# A nanobody on the helical face of Structural protein 2

The target is Structural protein 2, represented by a chain that may be a single domain of it. The site is mostly helical, with hydrophobic side chains lying beside an acidic stretch and a loop that carries aromatic residues.

Target sequence: MKKEDFKFDFKALERMEDNGIYFGDLNERDYHSLALFFWACSPKYTLDEILGALIGGLLPVTVAELMEQLVDETKKAIALTAKK

Starting binder, a 125-residue nanobody: QVQLVESGGGSVQAGGSLRLSCAASGSTSSIVVFGWFRQAPGKEREGVAALITGIGSTYYADSVKGRFTVSLDNAKNTVYLQMNSLKPEDTALYYCAAYDPSGGNRYYPDLFNYWGQGTQVTVSA

Predicted structure:
């Protein structure tokens, strides 16, 4: 698994919504919710691959790193919305 | 559906403070971003501040950083913009906006799919 295959952007948010997931409800004690979160950010991988990597401690990104990506996406979106 | 209603605008002298409120109603549980925008007469609309729900991360335009604070009261579904050290150049119509990925309109690059009607802020020299 490569770090660049994980993106927390607005497409990931749409995948979360389509699957009944809200990232604000993530609980680090709930591996199923964590796996769904990482899976929503990784269109290249299956949920089973993500869950296996999560349990094995092999994920190349952290929740904190992905949240930073969403912050950056939000900054871009505000700039684009403002100019319009 | 989400409805946003701003309040708290008014007139104040330079150096003063105002607190804007944005009450969100309807199906608000999926909202991911709240934003504050402003538009002065004859100028383009500009982003002022934003808050990402759940994690509480905030963004501020450089022109307001250190003077304005955005916050969310989850119990009231209300977003606030605390505006301190106001300047005449802060005079504008202020809008609250929300991004909800569960909404029928998934606009990129125009993220915000719900908007309030705005509240006027006027800062005298």
């Amino acid at each position: 698994m490569k770090k660049e295959d994980f993106k927390f952007d607005f497409k990931a948010l749409e995948r979360m919504e389509d699957n009944g997931i809200y990232f604000g409800d993530l609980n680090e004690r709930d591996y199923h919710s964590l796996a769904l979160f990482f899976w929503a950010c990784s269109p290249k991988y299956t949920l089973d691959e993500i869950l296996g990597a999560l349990i094995g401690g092999l994920l190349p990104v952290t929740v904190a790193e992905l949240m930073e990506q969403l912050v950056d996406e939000t900054k871009k979106a505000i700039a684009l919305t403002a100019k319009k | 559906q989400v409805q946003l209603v701003e309040s708290g605008g008014g007139s104040v002298q330079a150096g003063g403070s105002l607190r804007l409120s944005c009450a969100a109603s309807g199906s608000t549980s999926s909202i991911v971003v709240f934003g504050w925008f402003r538009q002065a007469p004859g100028k383009e609309r500009e982003g002022v501040a934003a808050l990402i729900t759940g994690i509480g991360s905030t963004y501020y335009a450089d022109s307001v950083k250190g003077r304005f604070t955005v916050s969310l009261d989850n119990a009231k579904n209300t977003v606030y913009l605390q505006m301190n050290s106001l300047k005449p150049e802060d005079t504008a119509l202020y809008y609250c906006a929300a991004y909800d990925p569960s909404g029928g309109n998934r606009y990129y690059p125009d993220l915000f799919n719900y908007w309030g009607q705005g509240t006027q802020v006027t800062v005298s020299a």

Residues are numbered sequentially along each chain, with no antibody scheme. All structures and binding outcomes here are computed predictions rather than measurements. Each variant carries mutations in the binder and is compared with the reference, the best design so far, from which it is made.

## The acidic stretch

The first mutation is S30→R in CDR1, where serine hydrogen-bonds to target E17. What follows for predicted binding is no net effect, and the reference stays. Arginine forms a salt bridge with E17 and rests against target Y22, but binder T53 and G54 lose their hydrogen bonds to that tyrosine. Gains and losses may cancel.

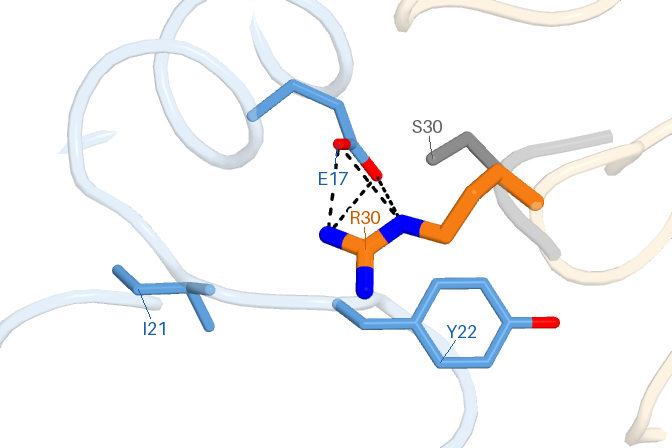
S30→R with target E17, I21 and Y22, showing the old side chain in gray, the new one in orange and the target's residues in blue. In every panel, a dashed line is a polar contact in that particular model; a bond that most other predictions lack is treated as absent in the text.

In CDR3, S102 also lies against target E17. When it comes to S102→T, predicted binding gets worse, and serine stays. Threonine touches the same glutamate, so the contacts do not explain the loss.

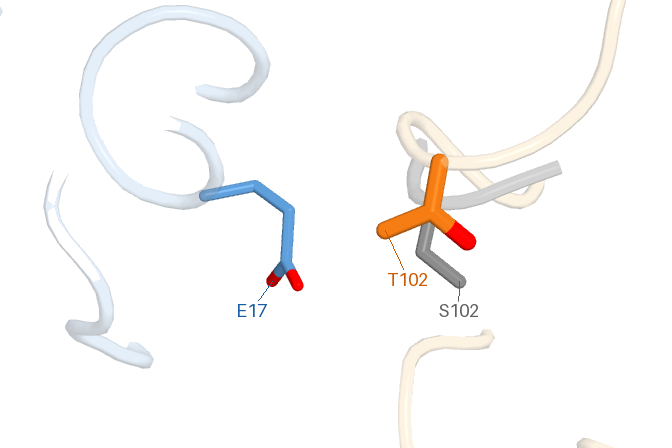
S102→T beside target E17.

## The hydrophobic face and its borders

D110→N + L111→V + F112→N alters the end of CDR3. D110 grazes target T81 and K84, L111 contacts target F10 and A77, and F112 covers target I78 and T81. We would expect binding far weaker than the reference's. The variant has no reliable placement on the target. Loss of hydrophobic bulk is a plausible cause, though no single mutation can be blamed.

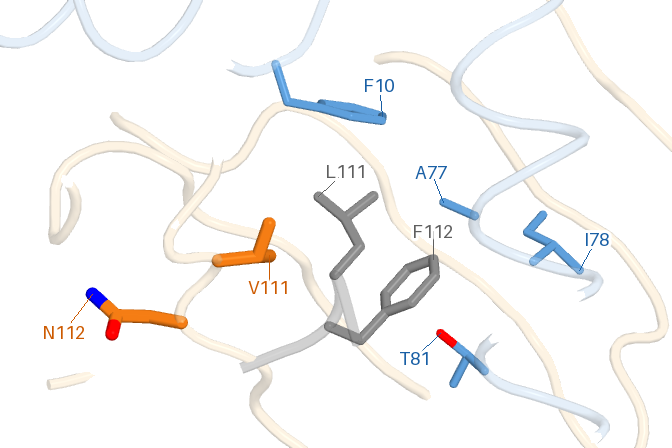
F112→N and L111→V laid onto the reference's pose, with target F10, A77, I78 and T81.

In I31→V + I52→R + P109→Y, the CDR2 residue I52 sits among target F23, L70, V71 and T74. I31 in CDR1 only brushes target Y22, as P109 in CDR3 does target T81 and K84. Calculations indicate that the combination strongly disfavors complex formation. No dependable pose emerges, perhaps because a long, charged arginine is costly to bury in a nonpolar patch.

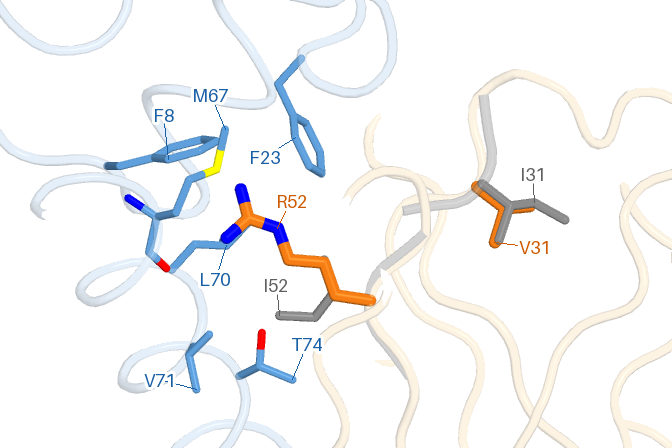
I52→R and I31→V laid onto the reference's pose, with target F8, F23, M67, L70, V71 and T74.

Y99→V + P101→R + R106→K changes CDR3, where Y99 meets target F10, P101 meets target E17, and R106 lies along target E14 and pairs with D18. Relative to the reference, the modelled variant seems much less able to form the complex, and its position is uncertain. Added positive charge near the acidic stretch apparently cannot make up for losing the aromatic ring and the rigid proline.

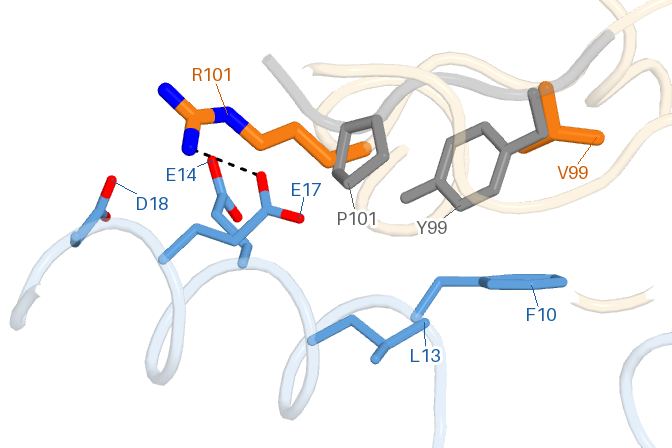
P101→R and Y99→V with target F10, L13, E14, E17 and D18.

The binder is next changed by V32→I + T53→W + Y59→E. V32 in CDR1 touches target L13 and F23. In CDR2, T53 hydrogen-bonds to target Y22, and Y59 leans on target K75 and I78. What follows for predicted binding is severe impairment, with no trustworthy pose. Crowding at 32 or 53 and loss of the ring at 59 could each contribute. The starting design remains the reference.

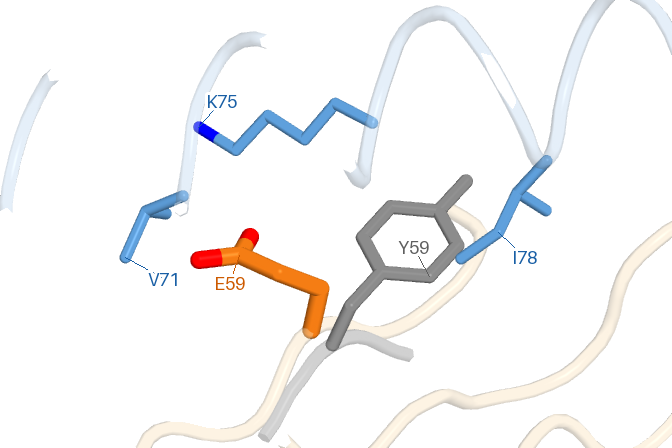
Y59→E with target V71, K75 and I78.

## CDR1, CDR3 and the rim of the site

S30→R + D100→S + Y108→L replaces the serine bonded to target E17, a CDR3 aspartate with no lasting target contact, and a CDR3 tyrosine that touches target F10. With this combination, predicted binding gets better, and the variant becomes the reference.

R30 pairs with target E17 and both touches and hydrogen-bonds to target Y22, which loses its bonds to binder T53 and G54. Neither S100 nor L108 holds a steady contact. Since S30→R alone is neutral, the gain probably involves one or both CDR3 mutations. Removing a negative charge near the acidic stretch is one possible reason.

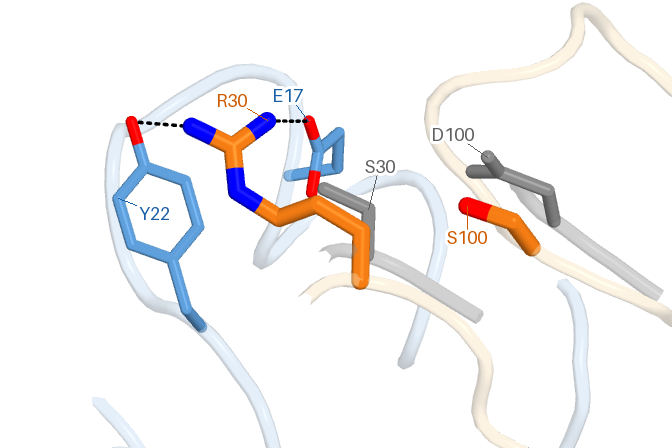
S30→R and D100→S with target E17 and Y22.

Y99→T + P109→F + L111→F acts where Y99 meets target F10, P109 now rests on target L80, and L111 spans target F10 and A77. For this variant, we would expect much weaker binding than the reference's. T99 still reaches F10 and F111 adds target T74, while F109 has no steady partner. The small threonine may be a poor substitute for tyrosine, but its effect is not isolated.

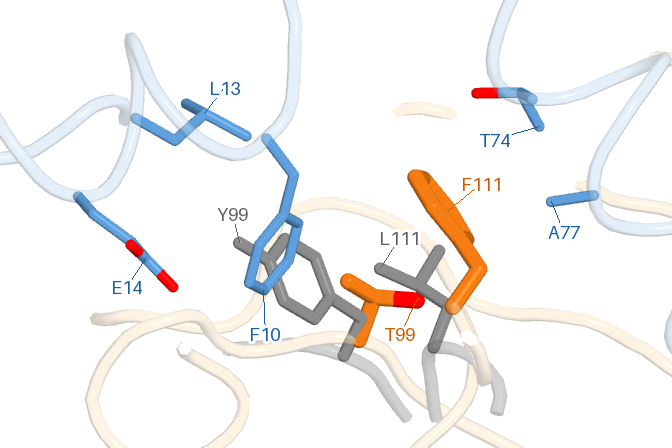
L111→F and Y99→T with target F10, L13, E14, T74 and A77.

G104→Y puts a ring on a CDR3 glycine that has no regular target contact. Calculations indicate that it is about neutral toward complex formation, and glycine stays. Binder R106 gains contacts with target E14 and D18, but the tyrosine finds no partner, which may be why its bulk adds nothing.

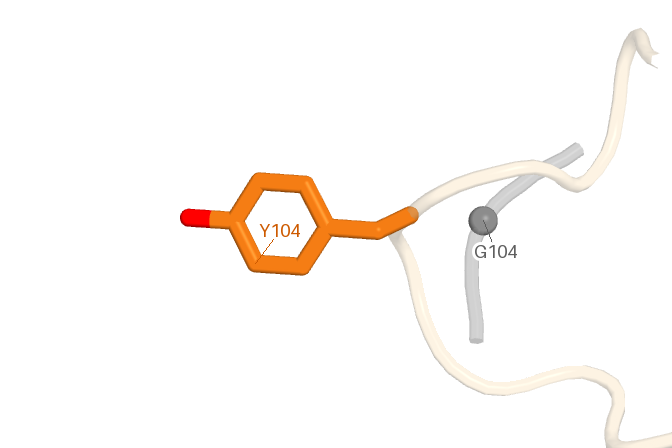
G104→Y, with no target residue close enough to be drawn.

In Y107→P + L108→Y + P109→G, the old Y107 skims target K11 and E14, L108 has no steady partner, and P109 touches target L80. Relative to the reference, predicted complex formation seems unaffected, and the mutations are not kept. P107 and Y108 make no lasting contact, G109 just reaches L80, and binder R30 loses its salt bridge. This part of CDR3 appears fairly tolerant.

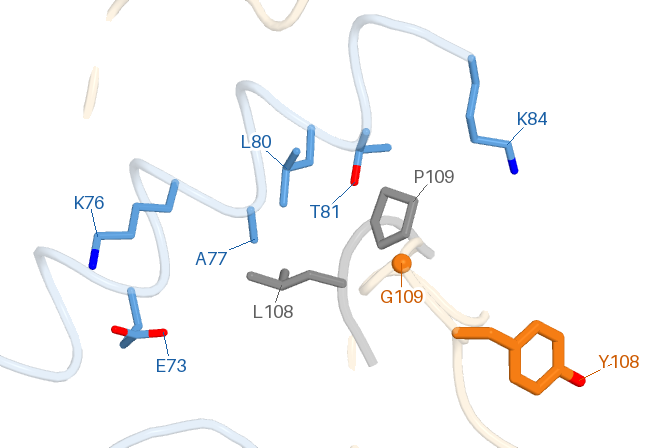
P109→G and L108→Y with target E73, K76, A77, L80, T81 and K84.

The binder is then changed by V32→E + Y107→W + F112→M. V32 sits against target L13 and F23, Y107 skims target K11 and E14, and F112 covers target I78. The predicted result is a large impairment of binding, and the complex cannot be modelled with confidence. A carboxylate facing leucine and phenylalanine is a likely liability, although the other mutations may share the cost.

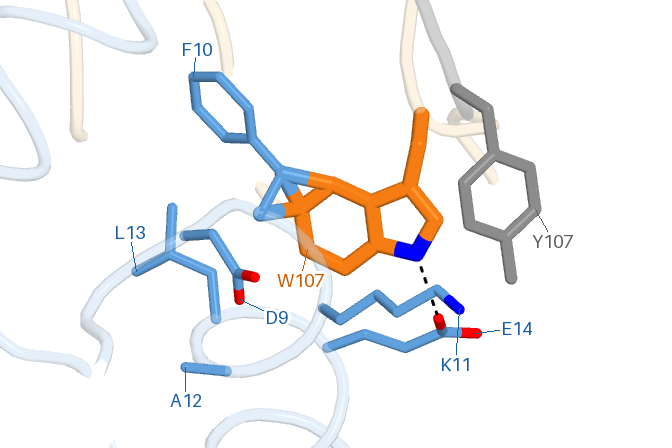
Y107→W with target D9, F10, K11, A12, L13 and E14.

## The middle of CDR3

S100→H + S102→T + P109→G replaces a serine with no steady partner, a serine against target E17, and the proline on target L80. Here predicted binding gets better, and all three mutations enter the reference.

H100 lightly touches target E14 and E17, as G109 does target L80 and T81. Target E14 now hydrogen-bonds to binder Y99 and the backbones of T102 and G103, while binder R30 loses its bond to target Y22. The loop may be settling more closely around the carboxylate. S102→T is unfavorable alone in the starting design, so either its effect depends on context or its companions outweigh it.

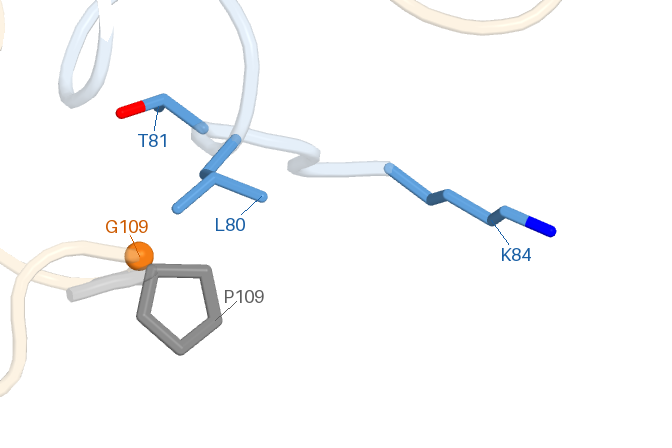
P109→G with target L80, T81 and K84.

N105→D adds a charge at a CDR3 position with no sustained target contact. For this variant, we would expect binding stronger than the reference's, and it is carried forward. D105 has no steady partner on the target either. However, binder T53 and G54 regain their bonds to target Y22, and binder Y99 bonds to the backbone of target F10. Binder L108 gives up contacts with target K76, A77 and L80. The benefit is probably indirect, perhaps through loop shape.

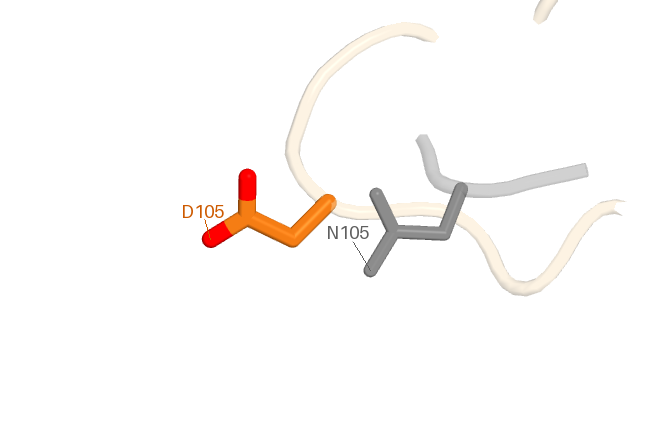
N105→D, with no target residue near enough to be shown.

Y99→M removes a ring that lies against target F10 and L13, in a residue hydrogen-bonded to target E14 and the F10 backbone. Calculations indicate that this strongly disfavors complex formation. Methionine merely grazes target A77, and the backbone of binder residues 102 to 104 loses its bonds to target E14 and D18. Tyrosine thus seems both to grip the target and to position the loop.

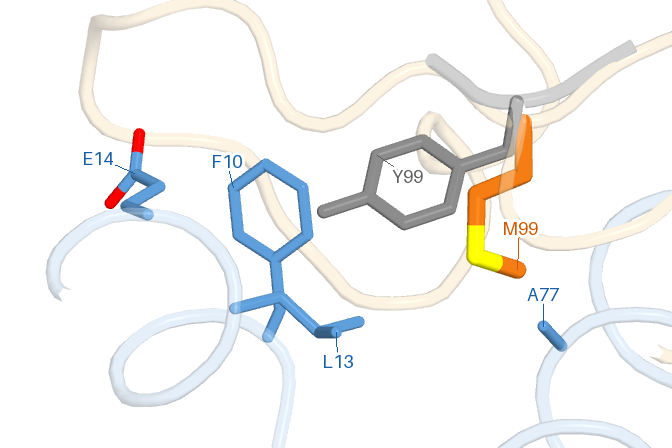
Y99→M with target F10, L13, E14 and A77.

Y99→F + T102→G + R106→N alters the same tyrosine, along with T102, whose backbone bonds to target E14, and R106, now salt-bridged to that glutamate. Relative to the reference, predicted complex formation is greatly disfavored. F99 keeps the nonpolar contacts but not the hydrogen bonds, G102 only brushes target E17, and N106 disengages. All three lose polar links to E14, which may together explain the result.

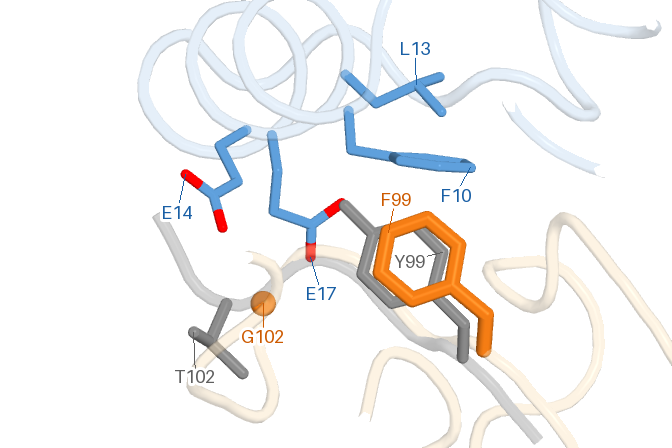
Y99→F and T102→G with target F10, L13, E14 and E17.

## Where CDR1 and CDR2 meet the helices

V32→L enlarges the side chain that meets target L13 and F23 by one carbon. What follows for predicted binding is a large impairment. Leucine retains L13 but loses F23, and the whole nanobody shifts, parting binder I52 from F23 and binder V33 from target T74. New contacts elsewhere do not compensate. Size and shape appear to matter here as well as hydrophobicity.

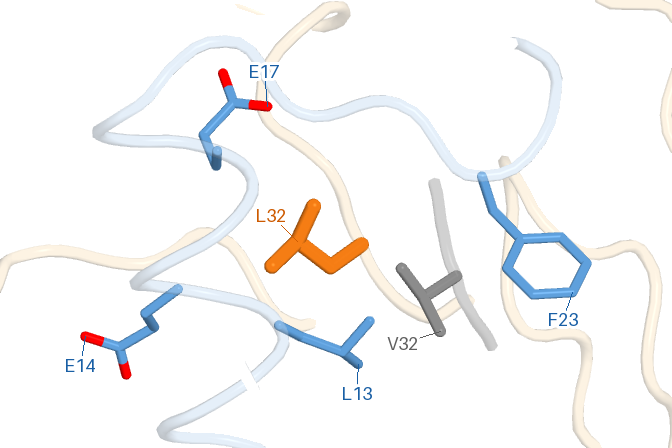
V32→L with target L13, E14, E17 and F23.

In Y59→D + H100→S + G104→Y, the old Y59 lies on target K75 and I78, H100 grazes target E17, and the G104 backbone bonds to target D18. With these mutations, predicted binding gets far worse. D59 keeps only K75, S100 has no steady contact, and Y104 loses the backbone bond. Uncovering I78 may be costly, and G104→Y, neutral earlier, may matter now that the glycine is engaged.

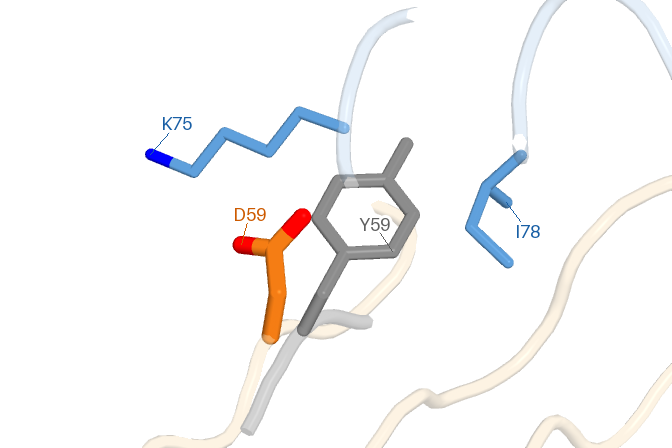
Y59→D with target K75 and I78.

## The whole interface

The best design is the reference established by N105→D, and its predicted binding is far better than the start's. It carries S30→R + D100→H + S102→T + N105→D + Y108→L + P109→G, and its interface is modelled with confidence.

Final sequence: QVQLVESGGGSVQAGGSLRLSCAASGSTSRIVVFGWFRQAPGKEREGVAALITGIGSTYYADSVKGRFTVSLDNAKNTVYLQMNSLKPEDTALYYCAAYHPTGGDRYLGDLFNYWGQGTQVTVSA

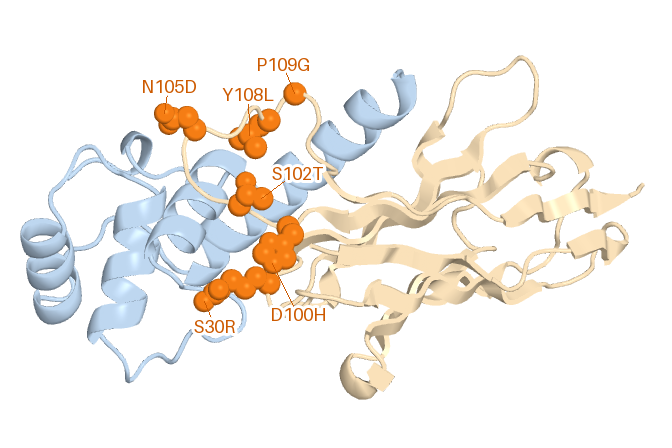
The final complex, with the target in pale blue, the binder in pale orange and the side chains that differ from the start as orange spheres.

The predictions favor a binder that covers the hydrophobic face with closely fitting side chains. A small valine at 32 meets target L13 and F23, isoleucine at 52 meets target F23, L70, V71 and T74, and leucine at 111 meets target F10. Aromatic residues at 37, 59 and 112 surround target I78. Of these positions, only 32 is tested alone.

At the acidic stretch, the predictions favor tyrosine at 99, offering both a ring and a hydroxyl. They also favor a backbone at 102 to 104 that can bond to target E14 and D18, accompanied by arginines at 30 and 106 that pair with target E17 and E14. Aspartate at 105 helps without steady contact, whereas 107 to 109 allow some variation. The changes to avoid are extra bulk at 32, loss of the tyrosine at 99 and, on the less direct evidence of combined mutations, charged or polar replacements on the hydrophobic face.